# Editing a nanobody against ribonuclease P protein

The target is the ribonuclease P protein component from Flavobacteriales.

Target sequence: MNQKYPTKEKLKQKREIDLLFGKGKWLTCGNLRVISIDLDKKPQEGLIVENQKVGVSVSKRYFKKAVHRNRIKRQLREVYRLNKSVFTTVFGAHSLSMIFWVSSEMPKDFKSLEQNFISLCKSKK

Starting nanobody, numbered sequentially rather than by an antibody scheme: EVQLVESGGGLVQPGGSLRLSCAASGFDLDDYSMSWVRQAPGKGLEWVATIISMFGMKYYVDSVKGRFTISRDNAKKSLYLQMNSLRAEDTAVYYCARNGDIEFTPGGGIKFDHRGQGTLVTVSS

A model of the two together, with the target as the first chain:
């Protein structure tokens, strides 16, 4: 069980983000949103990834101060990292995904955030 | 109070160009995904283009790709649609719209929390 979040798994390339928002599918659960595309199921010409890539985001519409957005992003990265095997099984080993926090309130605590994350993963099936 | 006011419509010959503008007030334009939608006579609303809030990615309906360009100027609080190589089928009332949710799917349902009153574009020889 690999619980790291190395640079190769970080979604950063403009082409990949463009594809994700153009052709990905949204999943909603509580205060989380995920947009994802499974490249094994929807192959894209000229694009092959060695592993899943995941990004995290918090919109300025919910938090104007960067310190709050960065704290939430760190919590999102941590919950992904600790639950990576469930996430990979659900969304695919060669997928592109972006995880959003969509509330103007901070997560109540890490346990409640993790329960929301796991519920989101289970809701895809 | 959120307000969106479109301008720049008019009568133009096929092959011509127009630039639509949308003056936005009551919110920070950068914080929201923004769209142009249109309604041809006797038809329902059609999504035309969207610019994503956090990444600036731009998506277009297939029928306008390569001819239309969405852009924004945050200092002027304005959204634009540059329309080139206009065709008769582009005749419609064009609306500027603000997406009230993070979720956006090109070609999907239209989910906007605010829309202007529209500007008429007529393409006729």
């Amino acid at each position: 069980m690999n619980q790291k979040y190395p640079t190769k798994e970080k979604l950063k390339q403009k082409r990949e983000i463009d594809l994700l928002f153009g052709k990905g599918k949204w999943l909603t659960c509580g205060n989380l949103r995920v947009i994802s595309i499974d490249l094994d199921k929807k192959p894209q010409e000229g694009l092959i990834v060695e592993n899943q890539k995941v990004g995290v985001s918090v919109s300025k519409r919910y938090f104007k101060k960067a310190v709050h957005r960065n704290r939430i992003k760190r919590q999102l990265r941590e919950v992904y990292r600790l639950n990576k095997s469930v996430f990979t099984t659900v969304f695919g080993a060669h997928s592109l995904s972006m995880i959003f926090w969509v509330s103007s309130e901070m997560p109540k605590d890490f346990k409640s955030l993790e329960q929301n994350f796991i519920s989101l993963c289970k809701s895809k099936k | 109070e959120v307000q969106l006011v479109e301008s720049g419509g008019g009568l133009v010959q096929p092959g011509g160009s127009l630039r639509l503008s949308c003056a936005a007030s009551g919110f920070d334009l950068d914080d929201y995904s923004m769209s142009w939608v249109r309604q041809a006579p006797g038809k329902g609303l059609e999504w035309v283009a969207t610019i994503i809030s956090m990444f600036g990615m731009k998506y277009y309906v297939d029928s306008v790709k390569g001819r239309f360009t969405i852009s924004r100027d945050n200092a002027k609080k304005s959204l634009y649609l540059q329309m080139n190589s206009l065709r008769a089928e582009d005749t419609a009332v064009y609306y500027c719209a603000r997406n009230g949710d993070i979720e956006f799917t090109p070609g999907g349902g239209i989910k906007f929390d605010h829309r202007g009153q529209g500007t008429l574009v007529t393409v006729s020889s």

Every structure and binding outcome here is predicted, not measured.

## Y32H

After Y32H, is the nanobody expected to bind more or less avidly? Far less avidly, it seems. The binder's Tyr32, in CDR1, rests against the target's Arg61, and with histidine there, no reliable complex emerges. An electron-rich aromatic ring suits arginine's flat, positive tip, and histidine's smaller, more polar ring is probably a poor substitute. The starting design remains the running best.

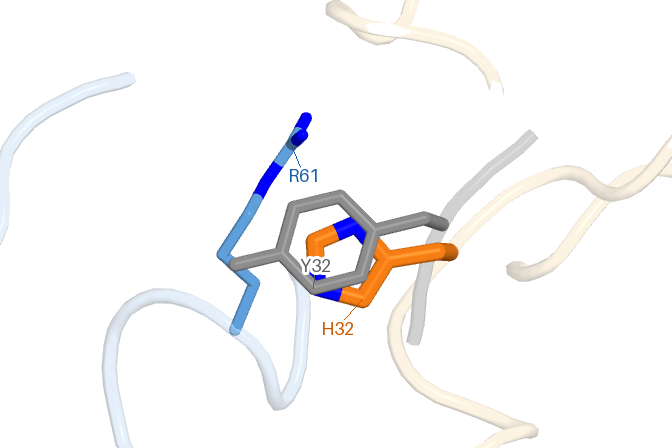
Y32H beside the target's Arg61, with the old side chain in gray, the new one in orange and target residues in blue. Here and below, any dashes link polar atoms that lie close in one sampled model; some don't hold up in repeat predictions, and the text doesn't count them.

## I52L

For predicted binding, is the I52L mutant an upgrade or a downgrade? An upgrade. This CDR2 position touches the target's Phe21 both before and after the edit. Around it, the binder's Met54 trades the target's Ser59 for Phe21, while the target's Arg61 gains contact with the binder's Ile102 and loses it with Asp31.

Leucine is the same size as isoleucine but branches farther from the backbone, which may fit the aromatic ring better. I52L joins the running best.

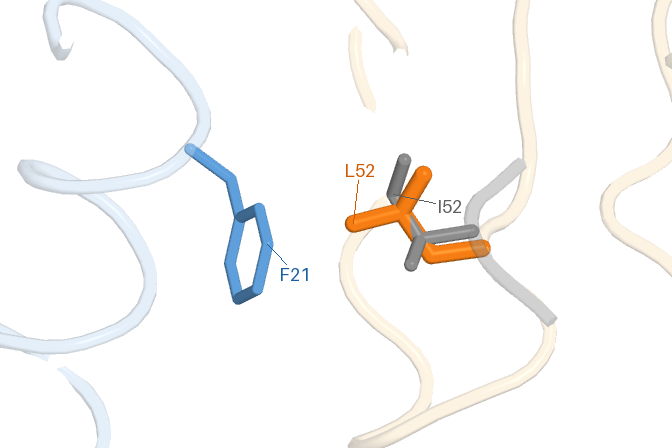
I52L next to the target's Phe21.

## F55D

Is F55D predicted to strengthen or weaken binding? To weaken it greatly. The binder's Phe55, in CDR2, lies on a hydrophobic patch formed by the target's Ile17, Phe21 and Met98. The aspartate mutant cannot be placed with confidence, plausibly because a short, charged side chain covers little of that patch and is costly to pull out of water. Phe55 stays.

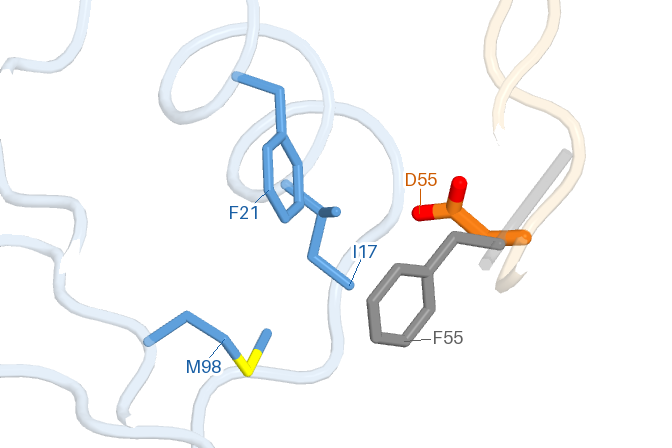
F55D overlaid on the running best's pose, with the target's Ile17, Phe21 and Met98.

## D30M and Y32H

Is the modelled effect of D30M with Y32H on affinity enhancing, neutral or detrimental? Strongly detrimental. In the running best's CDR1, Asp30 forms a salt bridge with the target's Lys60 and Tyr32 meets its Arg61. The mutant has no dependable binding position. Since Y32H is already very damaging alone, we learn little about methionine at position 30. Neither edit is kept.

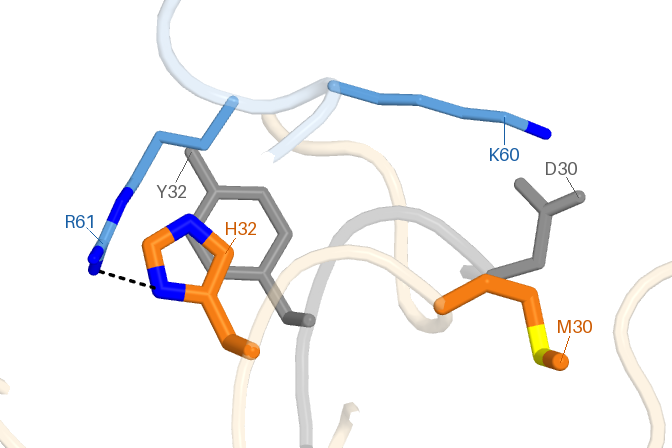
D30M and Y32H near the target's Lys60 and Arg61.

## Y32W

Does Y32W make the nanobody bind better? No, predicted binding stays about the same. Tryptophan leans on the target's Arg61 as tyrosine does, though the binder's Asp30 loses its salt bridge to the target's Lys60, and its Tyr59 no longer presses against the target's Asp18. Set beside histidine, this suggests that position 32 needs a broad aromatic face. The running best keeps tyrosine.

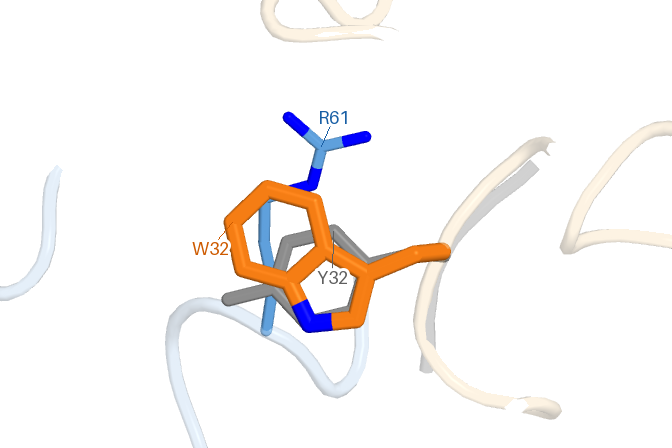
Y32W alongside the target's Arg61.

## Y59I

With Y59I, should we expect tighter or looser binding? Much looser, by the prediction. The binder's Tyr59, in CDR2, hydrogen-bonds to both the side chain and the backbone of the target's Asp18, and lies against Asp18, Phe21 and Gly22. Isoleucine has neither the hydroxyl nor the reach for that work, which may be why no convincing complex forms. The edit is dropped.

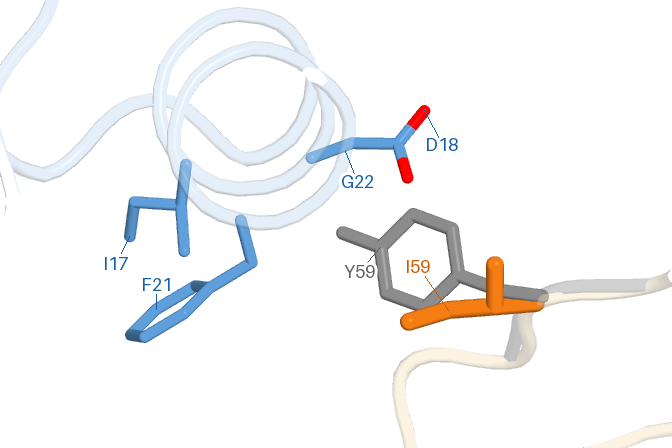
Y59I superimposed on the running best's pose, with the target's Ile17, Asp18, Phe21 and Gly22.

## D101E

Is the D101E mutant a step up or a step down for computed binding? A long step down. The binder's Asp101, in CDR3, makes a salt bridge with the target's Arg33, whereas the mutant's placement is uncertain. Glutamate keeps the negative charge, so charge alone cannot explain this. Perhaps its extra carbon fits the loop poorly. Asp101 is retained.

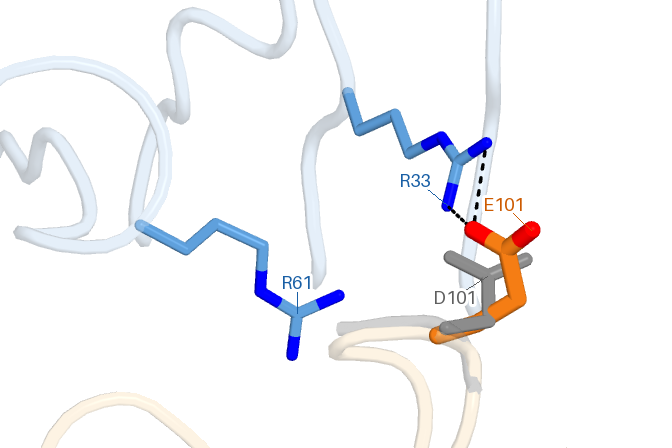
D101E with the target's Arg33 and Arg61.

## L52W

Does the prediction have L52W strengthening or weakening binding? Weakening it sharply. Leucine touches the target's Phe21, and tryptophan reaches both Phe21 and Trp26. Other contacts shift too: the binder's Met57 trades the target's Lys14 for Phe21, its Met54 moves from Phe21 back to Ser59, and its Tyr59 loses a hydrogen bond to the target's Asp18.

The bulky ring probably displaces its CDR2 neighbours, so touching more of the target need not help. Leu52 stays.

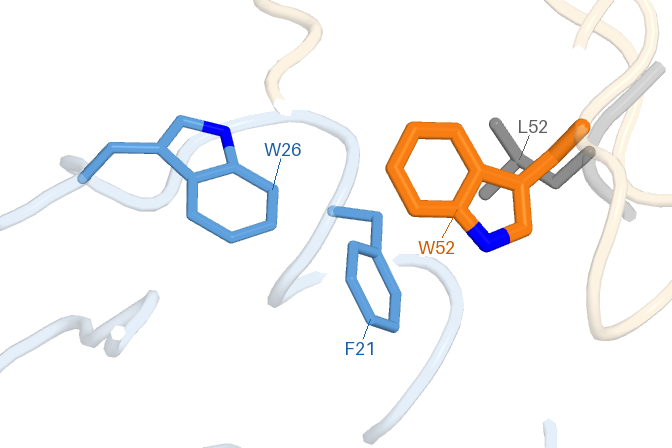
L52W with the target's Phe21 and Trp26.

## F55N and N99E

How would you class F55N with N99E: enhancing, neutral or detrimental? Severely detrimental to predicted affinity. Beforehand, the binder's Phe55 covers the target's Ile17, Phe21 and Met98, while Asn99 in CDR3 only grazes the target's Arg61. Afterwards there is no trustworthy arrangement to inspect. A small polar residue at position 55 recalls F55D, but either edit could contribute, and both are discarded.

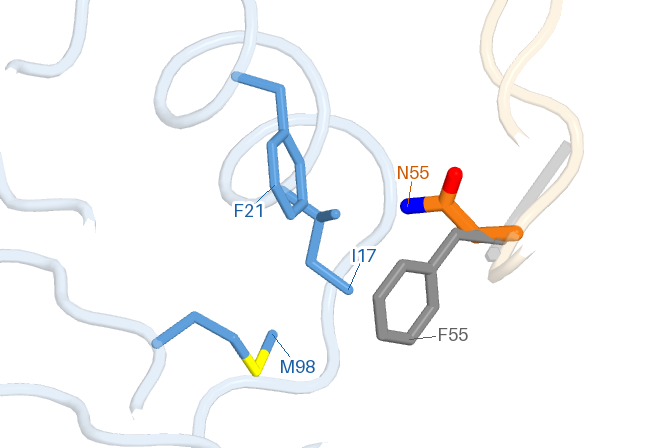
F55N laid over the running best's pose, with the target's Ile17, Phe21 and Met98.

## L52V and F104M

Do L52V and F104M together improve binding? No, it is predicted to be far worse. The binder's Leu52 meets the target's Phe21, and Phe104 in CDR3 makes a backbone hydrogen bond to the target's Trp26. The mutant finds no clear seat on the target. Valine may be too short, or the ring at position 104 may help shape the loop; this pair cannot separate the two. Neither edit carries forward.

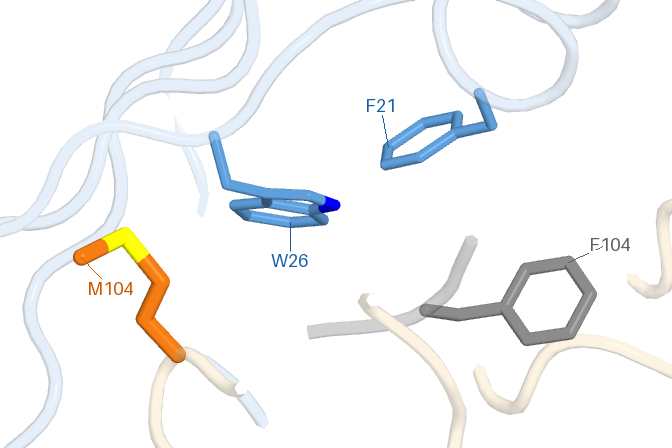
F104M overlaid on the running best's pose, with the target's Phe21 and Trp26.

## P106L

After P106L, does the modelled nanobody hold the target more or less avidly? Much less avidly, it appears. The binder's Pro106, in CDR3, sits against the target's Gly22, and leucine leaves the complex in doubt. Glycine allows a close approach that may suit a compact ring, and proline's rigidity may also steady the loop. Pro106 remains.

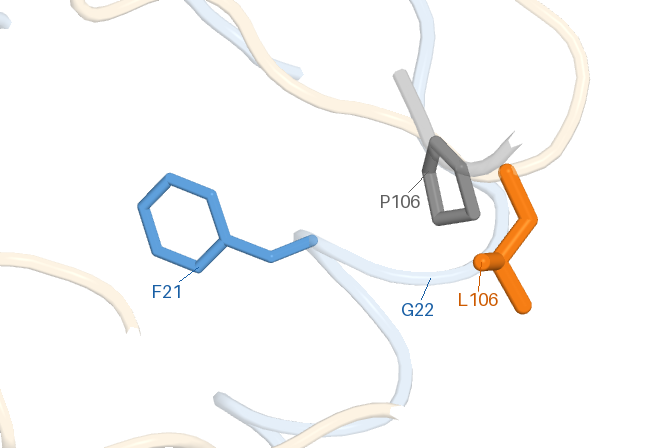
P106L near the target's Phe21 and Gly22.

## D31E and M57L

Is the mutant carrying D31E and M57L an upgrade or a downgrade? An upgrade in predicted binding. In CDR1, Glu31 keeps aspartate's contact with the target's Lys60 and its salt bridge to Lys64, and also reaches Arg61. In CDR2, Leu57 keeps methionine's contacts with the target's Lys14, Ile17 and Asp18 and adds Phe21, which the binder's Met54 releases.

A longer acid may suit the basic loop, and a branched hydrophobic side chain may suit the helix, but neither edit can take the credit alone. Both enter the running best.

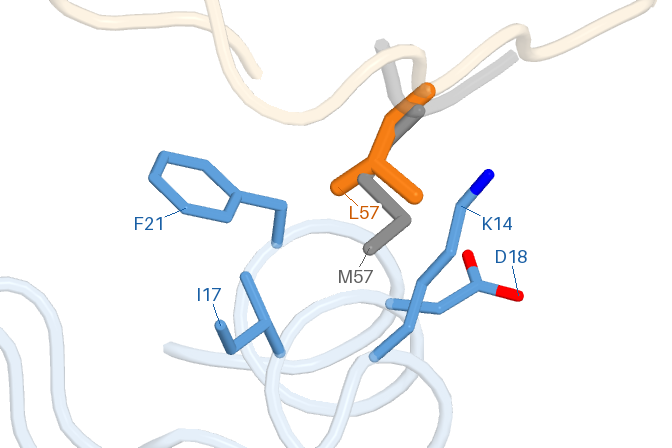
M57L among the target's Lys14, Ile17, Asp18 and Phe21.

## N99F and E103R

Are N99F and E103R together predicted to strengthen or weaken binding? To weaken it greatly. In the running best's CDR3, Asn99 now has a backbone hydrogen bond with the target's Arg61. The binder's Glu103 lies against the target's Trp26 and Arg33, hydrogen-bonds to Thr28 and forms a salt bridge with Arg33. The mutant gives no credible complex, and this result alone cannot distinguish added bulk from reversed charge. The pair is set aside.

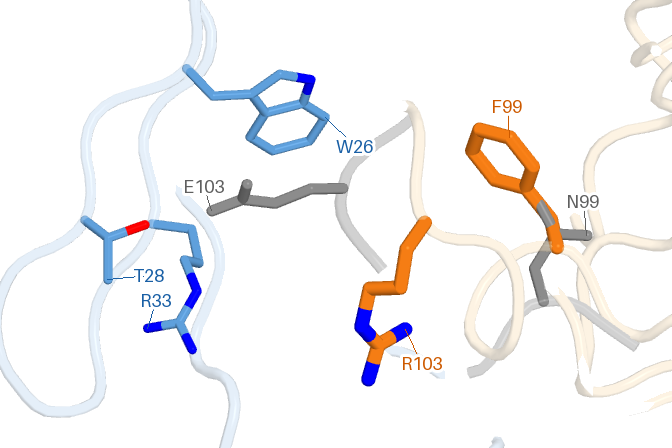
N99F and E103R superimposed on the running best's pose, with the target's Trp26, Thr28 and Arg33.

## E103R

Is E103R by itself enhancing, neutral or detrimental? Enhancing, for computed affinity. Arginine preserves the contacts with the target's Trp26 and Arg33 and the hydrogen bond to Thr28, but replaces the salt bridge with a positive charge close to Arg33. The contacts do not explain the gain, although arginine often pairs well with a tryptophan ring.

E103R joins the running best. By comparison, N99F looks responsible for the previous loss, at least in that combination.

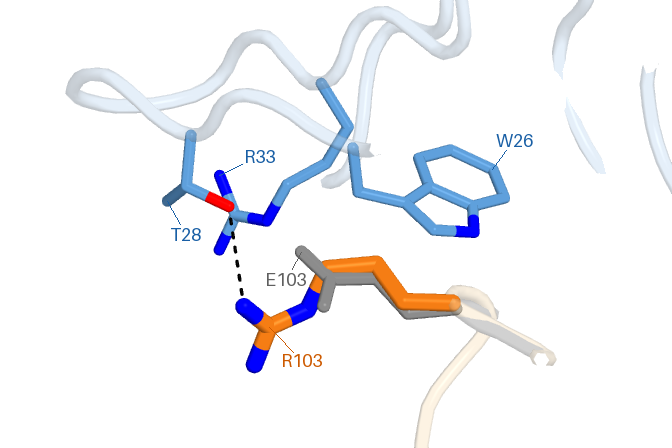
E103R beside the target's Trp26, Thr28 and Arg33.

## I102E and R103Q

Does combining I102E with R103Q make the nanobody bind better? No, it is expected to bind worse. The binder's Ile102, in CDR3, rests on the target's Phe100 and Val102, whereas glutamate leaves them to form a salt bridge with Arg33 and touch Tyr62. The binder's Gln103 retains only the contact with the target's Trp26, and its Asp101 regains a salt bridge to Arg33.

The added charge pairs apparently do not repay the lost hydrophobic contact and hydrogen bond, though each edit's share is unknown. The running best is unchanged.

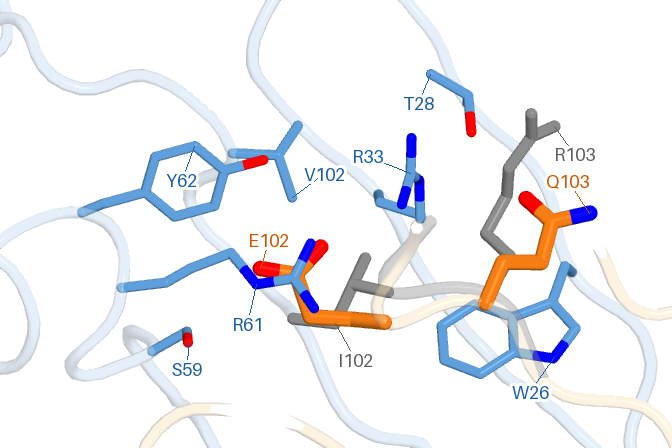
I102E and R103Q with the target's Trp26, Thr28, Arg33, Tyr62 and Val102.

## L57W

After L57W, is binding predicted to be more or less avid? Far less avid, it seems. The binder's Leu57 fits against Lys14, Ile17, Asp18 and Phe21 on the target's helix, and the tryptophan mutant has no well-defined position. Since methionine and leucine are both accommodated, the large, rigid ring probably lacks room. Leu57 stays.

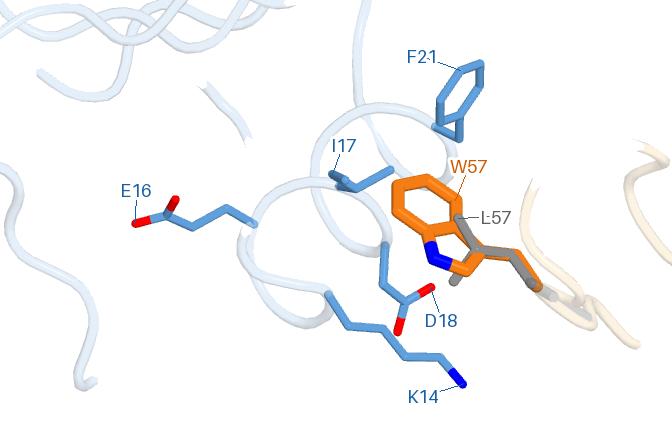
L57W laid over the running best's pose, with the target's Lys14, Ile17, Asp18 and Phe21.

## The resulting design

Which design ranks highest overall? The one carrying I52L, D31E, M57L and E103R. It is predicted to bind far better than the start, and its interface is modelled with confidence.

Its sequence: EVQLVESGGGLVQPGGSLRLSCAASGFDLDEYSMSWVRQAPGKGLEWVATILSMFGLKYYVDSVKGRFTISRDNAKKSLYLQMNSLRAEDTAVYYCARNGDIRFTPGGGIKFDHRGQGTLVTVSS

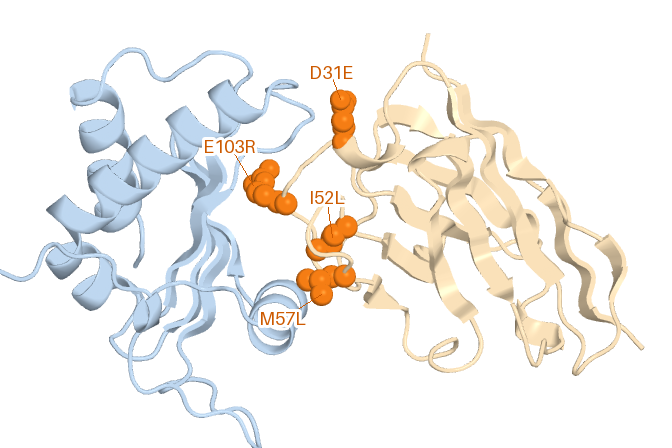
The whole final complex, with the target in pale blue, the binder in pale orange and the side chains that differ from the start as orange spheres.

## What does this target want from a binder?

Along the target's helix around Phe21, the predictions favor hydrophobic side chains of well-matched size: leucine at binder positions 52 and 57, phenylalanine at 55 and proline at 106. The binder's Tyr59 adds hydrogen bonds to the target's Asp18.

At the target's basic loop of Lys60, Arg61 and Lys64, the favored design offers acids at positions 30 and 31 and a broad aromatic ring at 32, where tyrosine and tryptophan fare about equally.

Against the target's strands, the predictions favor a hydrophobic residue at binder position 102, arginine at 103 and a backbone hydrogen bond from Phe104 to the target's Trp26, with the binder's Asn99 and Asp101 left in place.

They disfavor tryptophan at 52 or 57, histidine at 32, aspartate at 55, isoleucine at 59, glutamate at 101, leucine at 106 and probably phenylalanine at 99. They also appear to disfavor giving up close hydrophobic contact in exchange for extra salt bridges.